User: What surface does this minibinder cover on the bacterial UPF0225 protein GC722_01205?

Target: MPPRPEETDVSPSDSCPCGSGRPFERCCGPVLAGRPAPSAERLMRSRYTAHVLDDRDHLRASWHPSTRPAEVVLEPGVEWLGLTVLGTERGGLLDEDGRVEFRARWRRHGTEGELHEISRFVREGRHWFYLDGLVP

Starting binder: EASVTYDPKRNELRVTFPGSSRPGYRLKERVRISEKVVLDVEITLESPNEVVVRESRDGRPLRETRFREKDGRGTLLPPVLGRLLFFDFR

Modelled complex:
Amino acid sequence: MPPRPEETDVSPSDSCPCGSGRPFERCCGPVLAGRPAPSAERLMRSRYTAHVLDDRDHLRASWHPSTRPAEVVLEPGVEWLGLTVLGTERGGLLDEDGRVEFRARWRRHGTEGELHEISRFVREGRHWFYLDGLVP
Amino acid sequence: EASVTYDPKRNELRVTFPGSSRPGYRLKERVRISEKVVLDVEITLESPNEVVVRESRDGRPLRETRFREKDGRGTLLPPVLGRLLFFDFR
């Protein structure tokens, strides 16, 4: 069950907003606090949680500079209804790139929607970065 | 008429549908994201209030956003994991 949306106040022992079934402190919490994500999937989950918690700094820091927008904009009033990771391609310990396929549901001012995305990631050093779209 | 544009400062796709668009209306555009990246964007009205946006590159699907607009007006889709979608219905 996804945690309550719109709050930036999640306790360490709460279930992680990303829906992994793990406590926040053992899932997205450390990554949001600056620890390298152990995989592309874990980075993607942390970015979903950053949207839930309105953590623009994490979204900006985890975005690869080559694709990062000048401003990270979050729409007010969004309720995140859940994240489902459908699969991954690469993105592990021995990989330097990866793809994560997922669905995320949201509601905003009476509008309900679902995003289905295959996100791309690259690892530089110890850190994974979100690319957003395809890198040639 | 209908249009799709990309704002690189906000990493945002902006979509406008004509106010007279009907179920079955389909817009296909190629949108340049950067010097080397072009997305194929297909937007479909699947019911009076249901919109599907499909993004792909070189035949590979990348992202599908589906939403229902309750009063037929355009809405700004929230950014999810990196790209804003903006819609303007009339």
């Amino acid at each position: 069950m996804p945690p309550r949306p719109e709050e930036t106040d999640v306790s360490p022992s709460d279930s992680c907003p990303c829906g992994s079934g793990r406590p926040f402190e053992r899932c997205c919490g450390p990554v949001l606090a600056g620890r390298p994500a152990p995989s592309a999937e874990r980075l993607m989950r942390s970015r979903y949680t950053a949207h839930v918690l309105d953590d623009r700094d994490h979204l900006r820091a985890s975005w690869h500079p080559s694709t990062r927008p000048a401003e990270v904009v979050l729409e007010p009033g969004v309720e995140w209804l859940g994240l489902t990771v459908l699969g991954t391609e690469r993105g592990g310990l021995l990989d330097e790139d990866g793809r994560v396929e997922f669905r995320a549901r949201w509601r905003r001012h009476g509008t309900e929607g679902e995003l289905h995305e295959i996100s791309r990631f690259v690892r530089e050093g110890r850190h994974w970065f979100y690319l957003d779209g395809l890198v040639p | 008429e209908a249009s799709v544009t990309y704002d690189p400062k906000r990493n945002e796709l902006r979509v406008t549908f004509p106010g007279s668009s009907r179920p079955g209306y389909r817009l296909k555009e190629r949108v340049r994201i950067s010097e080397k990246v072009v997305l194929d964007v297909e937007i479909t009205l699947e019911s009076p209030n249901e919109v599907v946006v499909r993004e792909s590159r070189d035949g590979r699907p990348l992202r599908e956003t589906r939403f229902r607009e309750k009063d037929g007006r355009g809405t700004l889709l929230p950014p999810v994991l990196g790209r804003l979608l903006f819609f303007d219905f009339r």

Advisor: It covers an exposed strand edge and a neighboring, largely aromatic hollow between sheet and helix. The binder's sixth strand pairs with that edge, and the following loop reaches into the hollow. All structures and binding effects here are computed, not measured.

User: The first step makes binder mutations K36F and R57W. What happens?

Advisor: Loop residue K36 has no steady contact, while R57, on strand five, hydrogen-bonds to the backbone of target L134. Predicted affinity is lower, with no reliable pose. Losing that bond may matter, but the two effects cannot be separated.

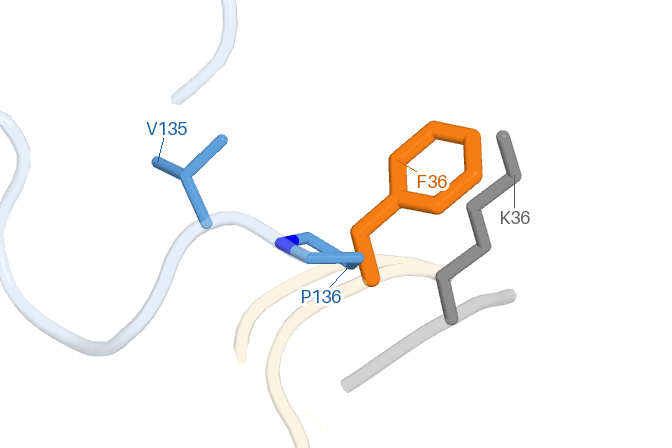
K36F overlaid on the earlier pose, with the old side chain gray, the new one orange, and target V135 and P136 blue. Only one of the repeated predictions is pictured each time, with dashes for its possible hydrogen bonds; only those that persist from model to model count as bonds in the text.

User: What about E64R with L81N?

Advisor: E64 pairs backbones with target H116; loop residue L81 rests against target M44, R47, Y48 and F102. Computed binding goes up, making this the current lead. R64 keeps the pairing and adds a hydrogen bond to H116, despite the like charge of nearby target R103. N81 hydrogen-bonds to R47 and lies against target Y130. Either new polar contact could explain the gain.

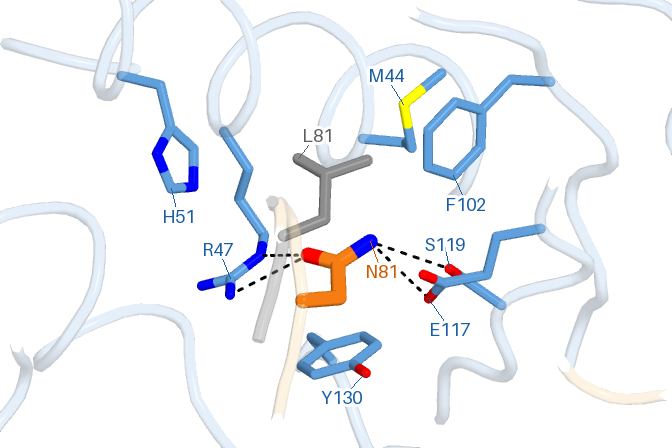
L81N among target M44, R47, F102 and Y130.

User: And R64D with L76F?

Advisor: R64 bonds to target H116, and loop residue L76 grazes target E75. This variant is far less likely to bind, by the model, and has no dependable placement. Aspartate may be too short to replace arginine's bond, though phenylalanine could also interfere.

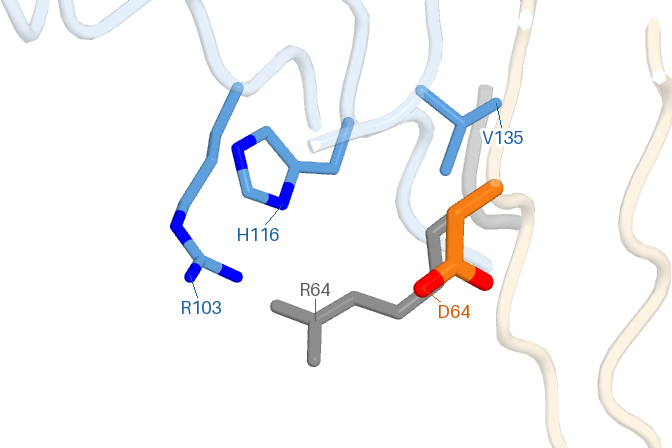
R64D near target R103, H116 and V135.

User: What does L45Q do alone?

Advisor: L45, on strand four, has no lasting target contact. Predicted affinity is much higher, and the mutation joins the current lead. Q45 makes no steady contact either, but binder V80 now meets target Y48, and binder R83 forms a salt bridge with target D132 and touches L134. The effect seems indirect; the contacts do not reveal its origin.

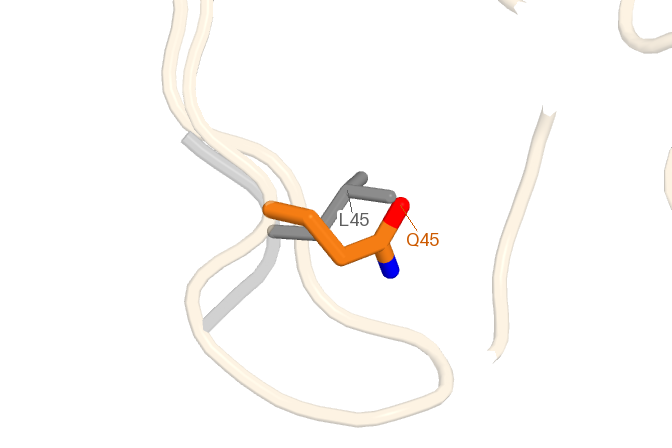
L45Q, with no target residue close enough to draw.

User: How do R64L and V80K fare?

Advisor: R64 lies against target H116, while binder V80 sits among target Y48, W80, F102 and L115. The pair is far inferior by the score, without a trustworthy pose. Burying lysine's charge is probably costly, and leucine cannot form side-chain hydrogen bonds.

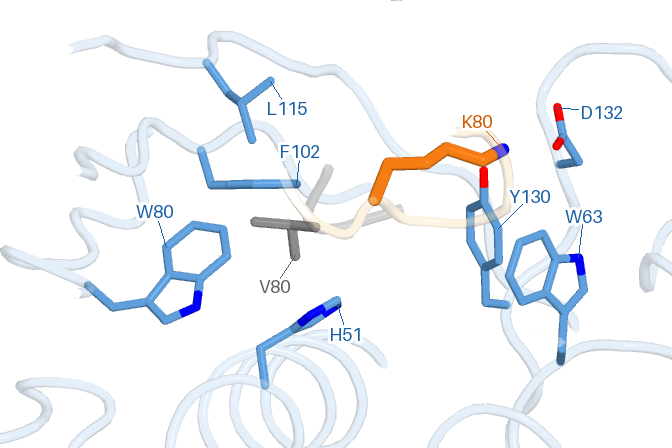
V80K overlaid on the earlier pose, near target H51, W80, F102 and L115.

User: Suppose the step is N11Y with L84I?

Advisor: N11, on strand two, touches target P69; L84, on strand seven, touches target V73. Computed binding goes down sharply, and no convincing complex emerges. This flank may not accommodate a larger ring or different branching.

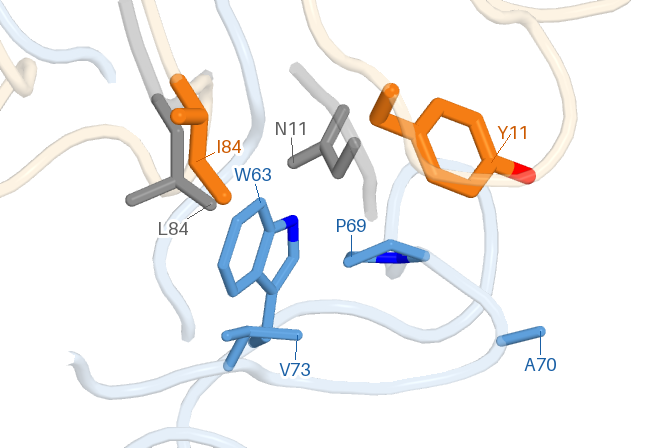
N11Y and L84I overlaid on the earlier pose, near target P69 and V73.

User: What about R57K and L76H?

Advisor: R57 bonds to the backbone of target L134, and L76 leans on target E75. This is expected to be a stronger binder and becomes the current lead. K57 rests against L134, as binder L62 now does. H76 hydrogen-bonds to E75 and, through its backbone, to target R108. Histidine plausibly suits these polar neighbors, although neither mutation is tested alone.

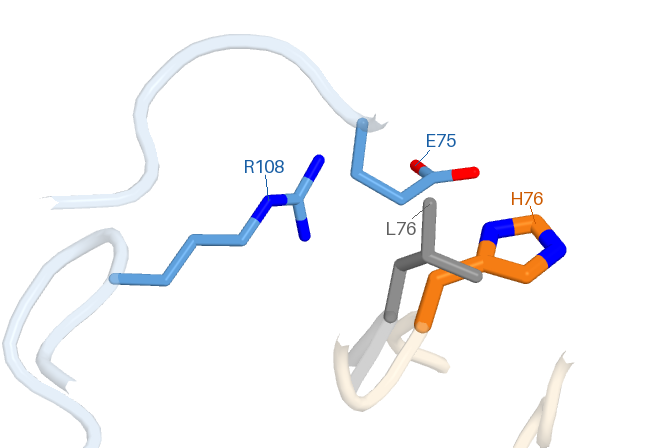
L76H beside target E75 and R108.

User: And F67E with H76R?

Advisor: F67, on the pairing strand, contacts target W106 and T111; H76 bonds to target E75 and R108. Predicted affinity is much lower, with no credible pose. Glutamate is probably a poor substitute for a ring against tryptophan, and arginine may not reproduce histidine's geometry.

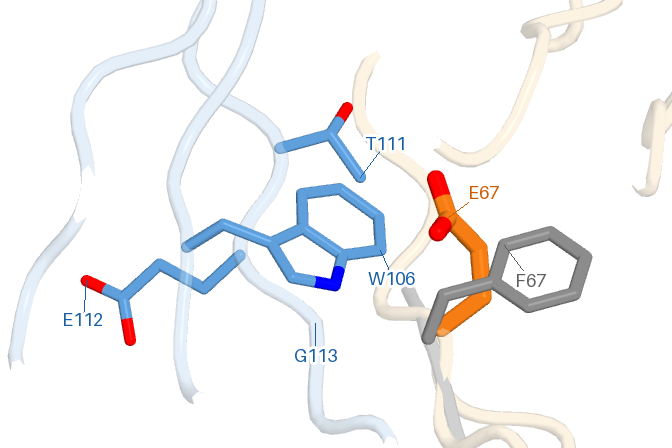
F67E near target W106 and T111.

User: What follows from P78L with N81A?

Advisor: Loop residue P78 nestles against target V78, W80 and W106, while N81 hydrogen-bonds to target R47 and S119. By the model, the variant is much less likely to bind, and its placement is uncertain. Alanine lacks the bonding amide, and replacing proline may loosen the loop.

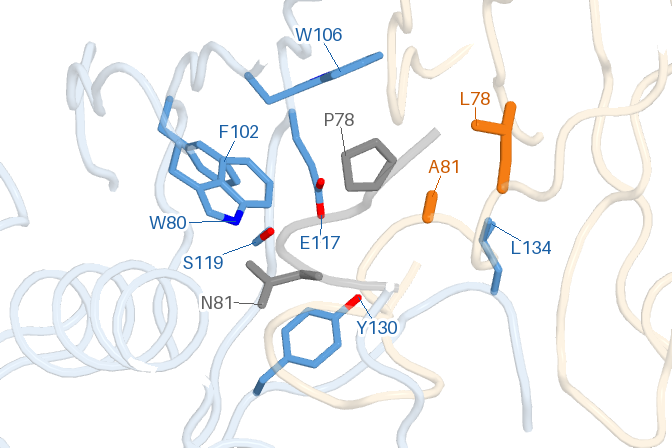
N81A and P78L overlaid on the earlier pose, near target W80, W106, S119 and Y130.

User: And if P78L comes with T75W?

Advisor: Binder T75 hydrogen-bonds to target R108, in the same loop where P78 meets the tryptophans. Computed binding goes far down, again without a reliable pose. The shared P78L falls under suspicion, but its partner mutations could each be harmful too.

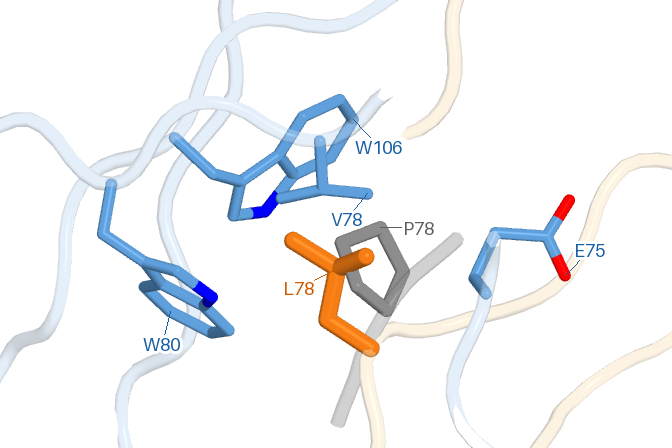
P78L near target E75, V78, W80 and W106.

User: What about G82W alone?

Advisor: The backbone of G82 hydrogen-bonds to target Y130. The variant is expected to be a much weaker binder, with no settled placement. This loop position probably needs glycine's small size or backbone freedom.

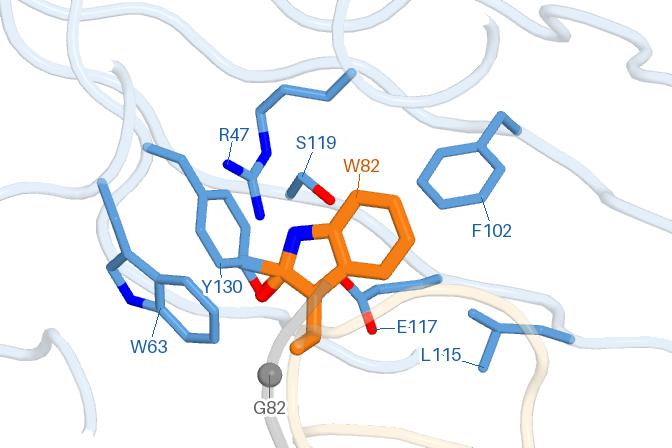
G82W among target R47, W63, F102 and Y130.

User: How about R63S with R64L?

Advisor: On the pairing strand, R63 touches target E117, and R64 bonds to and rests on target H116. The result is far inferior by the score. S63 still touches E117, but L64 retains only the backbone pairing, and binder H76 loses its bond to target R108. Strand pairing alone seems unable to replace the arginines' contribution.

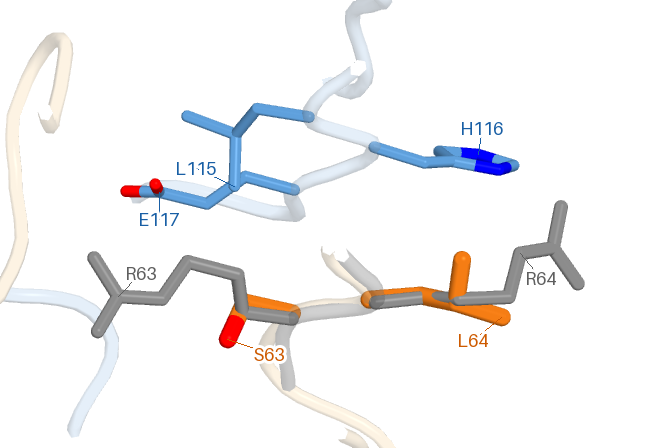
R64L and R63S along target L115, H116 and E117.

User: And R64Y with R68L?

Advisor: R64 engages target H116, and R68 pairs backbones with target E112. Predicted affinity is lower. Both pairings persist, while Y64 touches H116 and adds a hydrogen bond to target E114, so the contacts do not explain the drop. Removing positive charges beside an acidic strand might.

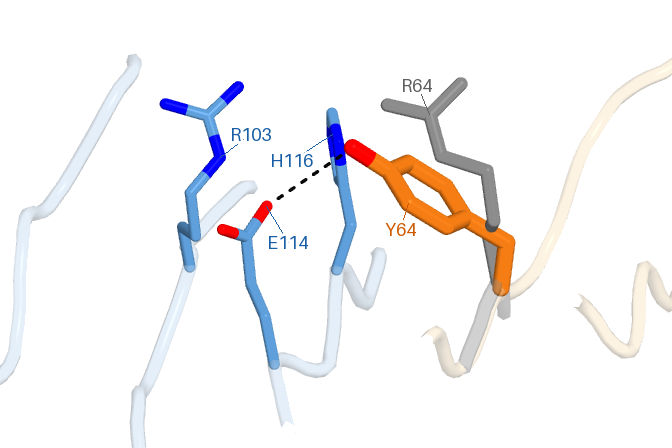
R64Y near target R103, E114 and H116.

User: What do R68K and V80A do?

Advisor: R68 pairs with target E112; binder V80 fills the hollow lined by target M44, Y48, W80, F102 and L115. Computed binding goes down steeply, leaving no dependable pose. Since lysine preserves the charge, an underfilled hollow is the likelier cause.

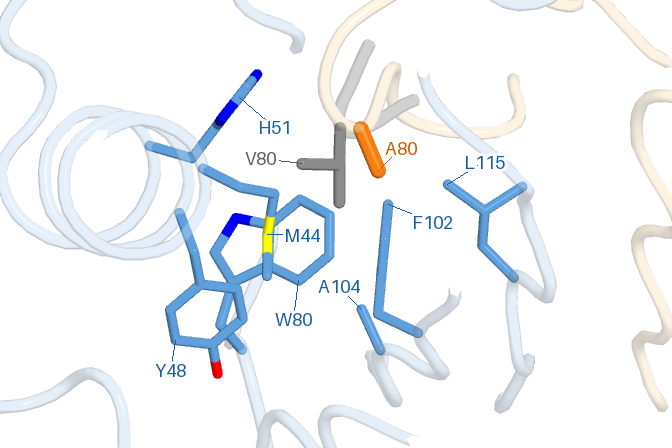
V80A among target M44, Y48, W80, F102 and L115.

User: What about P79F with N81E?

Advisor: P79 only brushes target H51, W80 and L115, while N81 bonds to target R47 and S119. This design is far less likely to bind, by the model. E81 forms a salt bridge with R47 and the F79 backbone bonds to H51, but the binder shifts, and its L62 loses backbone pairing with target I118. Fitting the altered loop may pull the strand away.

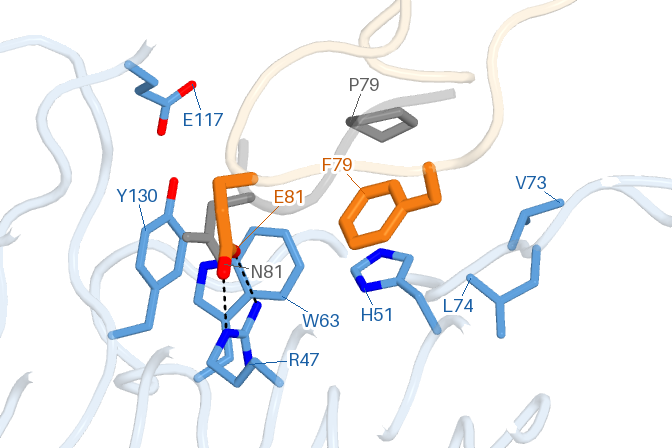
N81E and P79F near target R47, H51 and Y130.

User: And F67M with H76L?

Advisor: F67 lies against target W106 and T111, and H76 bonds to target E75 and R108. Predicted affinity is much lower. M67 loses W106 and only skims target T111 through G113. L76 still touches E75 without a hydrogen bond, and neither it nor binder T75 bonds to R108. Lost ring packing and lost polar bonds probably both contribute.

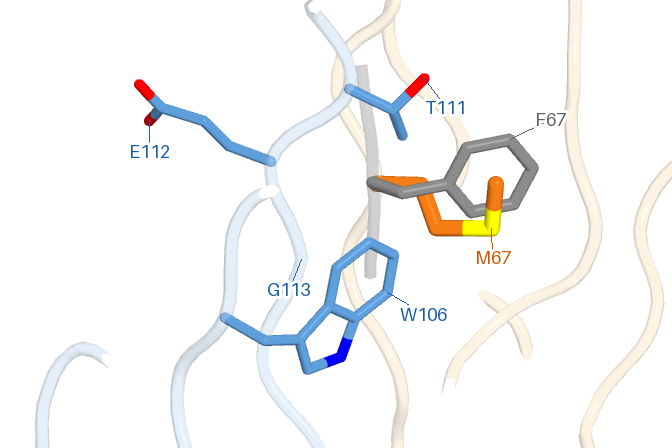
F67M near target W106, T111, E112 and G113.

User: Which design is best overall?

Advisor: The one carrying L45Q, R57K, E64R, L76H and L81N. It is far superior to the start by the score, with a confidently predicted interface.

Final binder: EASVTYDPKRNELRVTFPGSSRPGYRLKERVRISEKVVLDVEITQESPNEVVVRESKDGRPLRRTRFREKDGRGTHLPPVNGRLLFFDFR

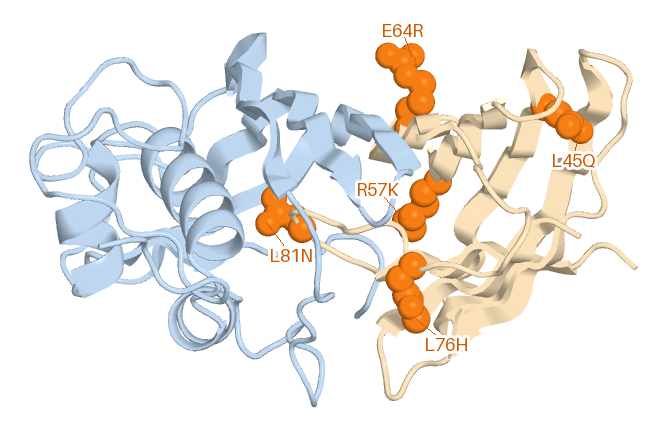
The final complex, with the target pale blue, the binder pale orange and the mutated side chains as orange spheres.

User: What does this target want from a binder?

Advisor: The predictions favor a strand whose positions 62, 64, 66 and 68 pair with target I118, H116, E114 and E112, carrying arginine at 64 and phenylalanine at 67 against target W106. In the binder's loop, they favor proline at 78, valine at 80 to fill the hollow, and glycine at 82. Around that core they favor polar partners: binder H76 for target E75, N81 for target R47 and S119, and R83 for target D132. Glutamine at binder position 45 helps without steady contact.

They disfavor bulk at 82, charge or a smaller side chain at 80, losing the ring at 67, and loop changes that disturb the strand pairing. Only the mutations at 45 and 82 are tested alone, so the other preferences are less certain.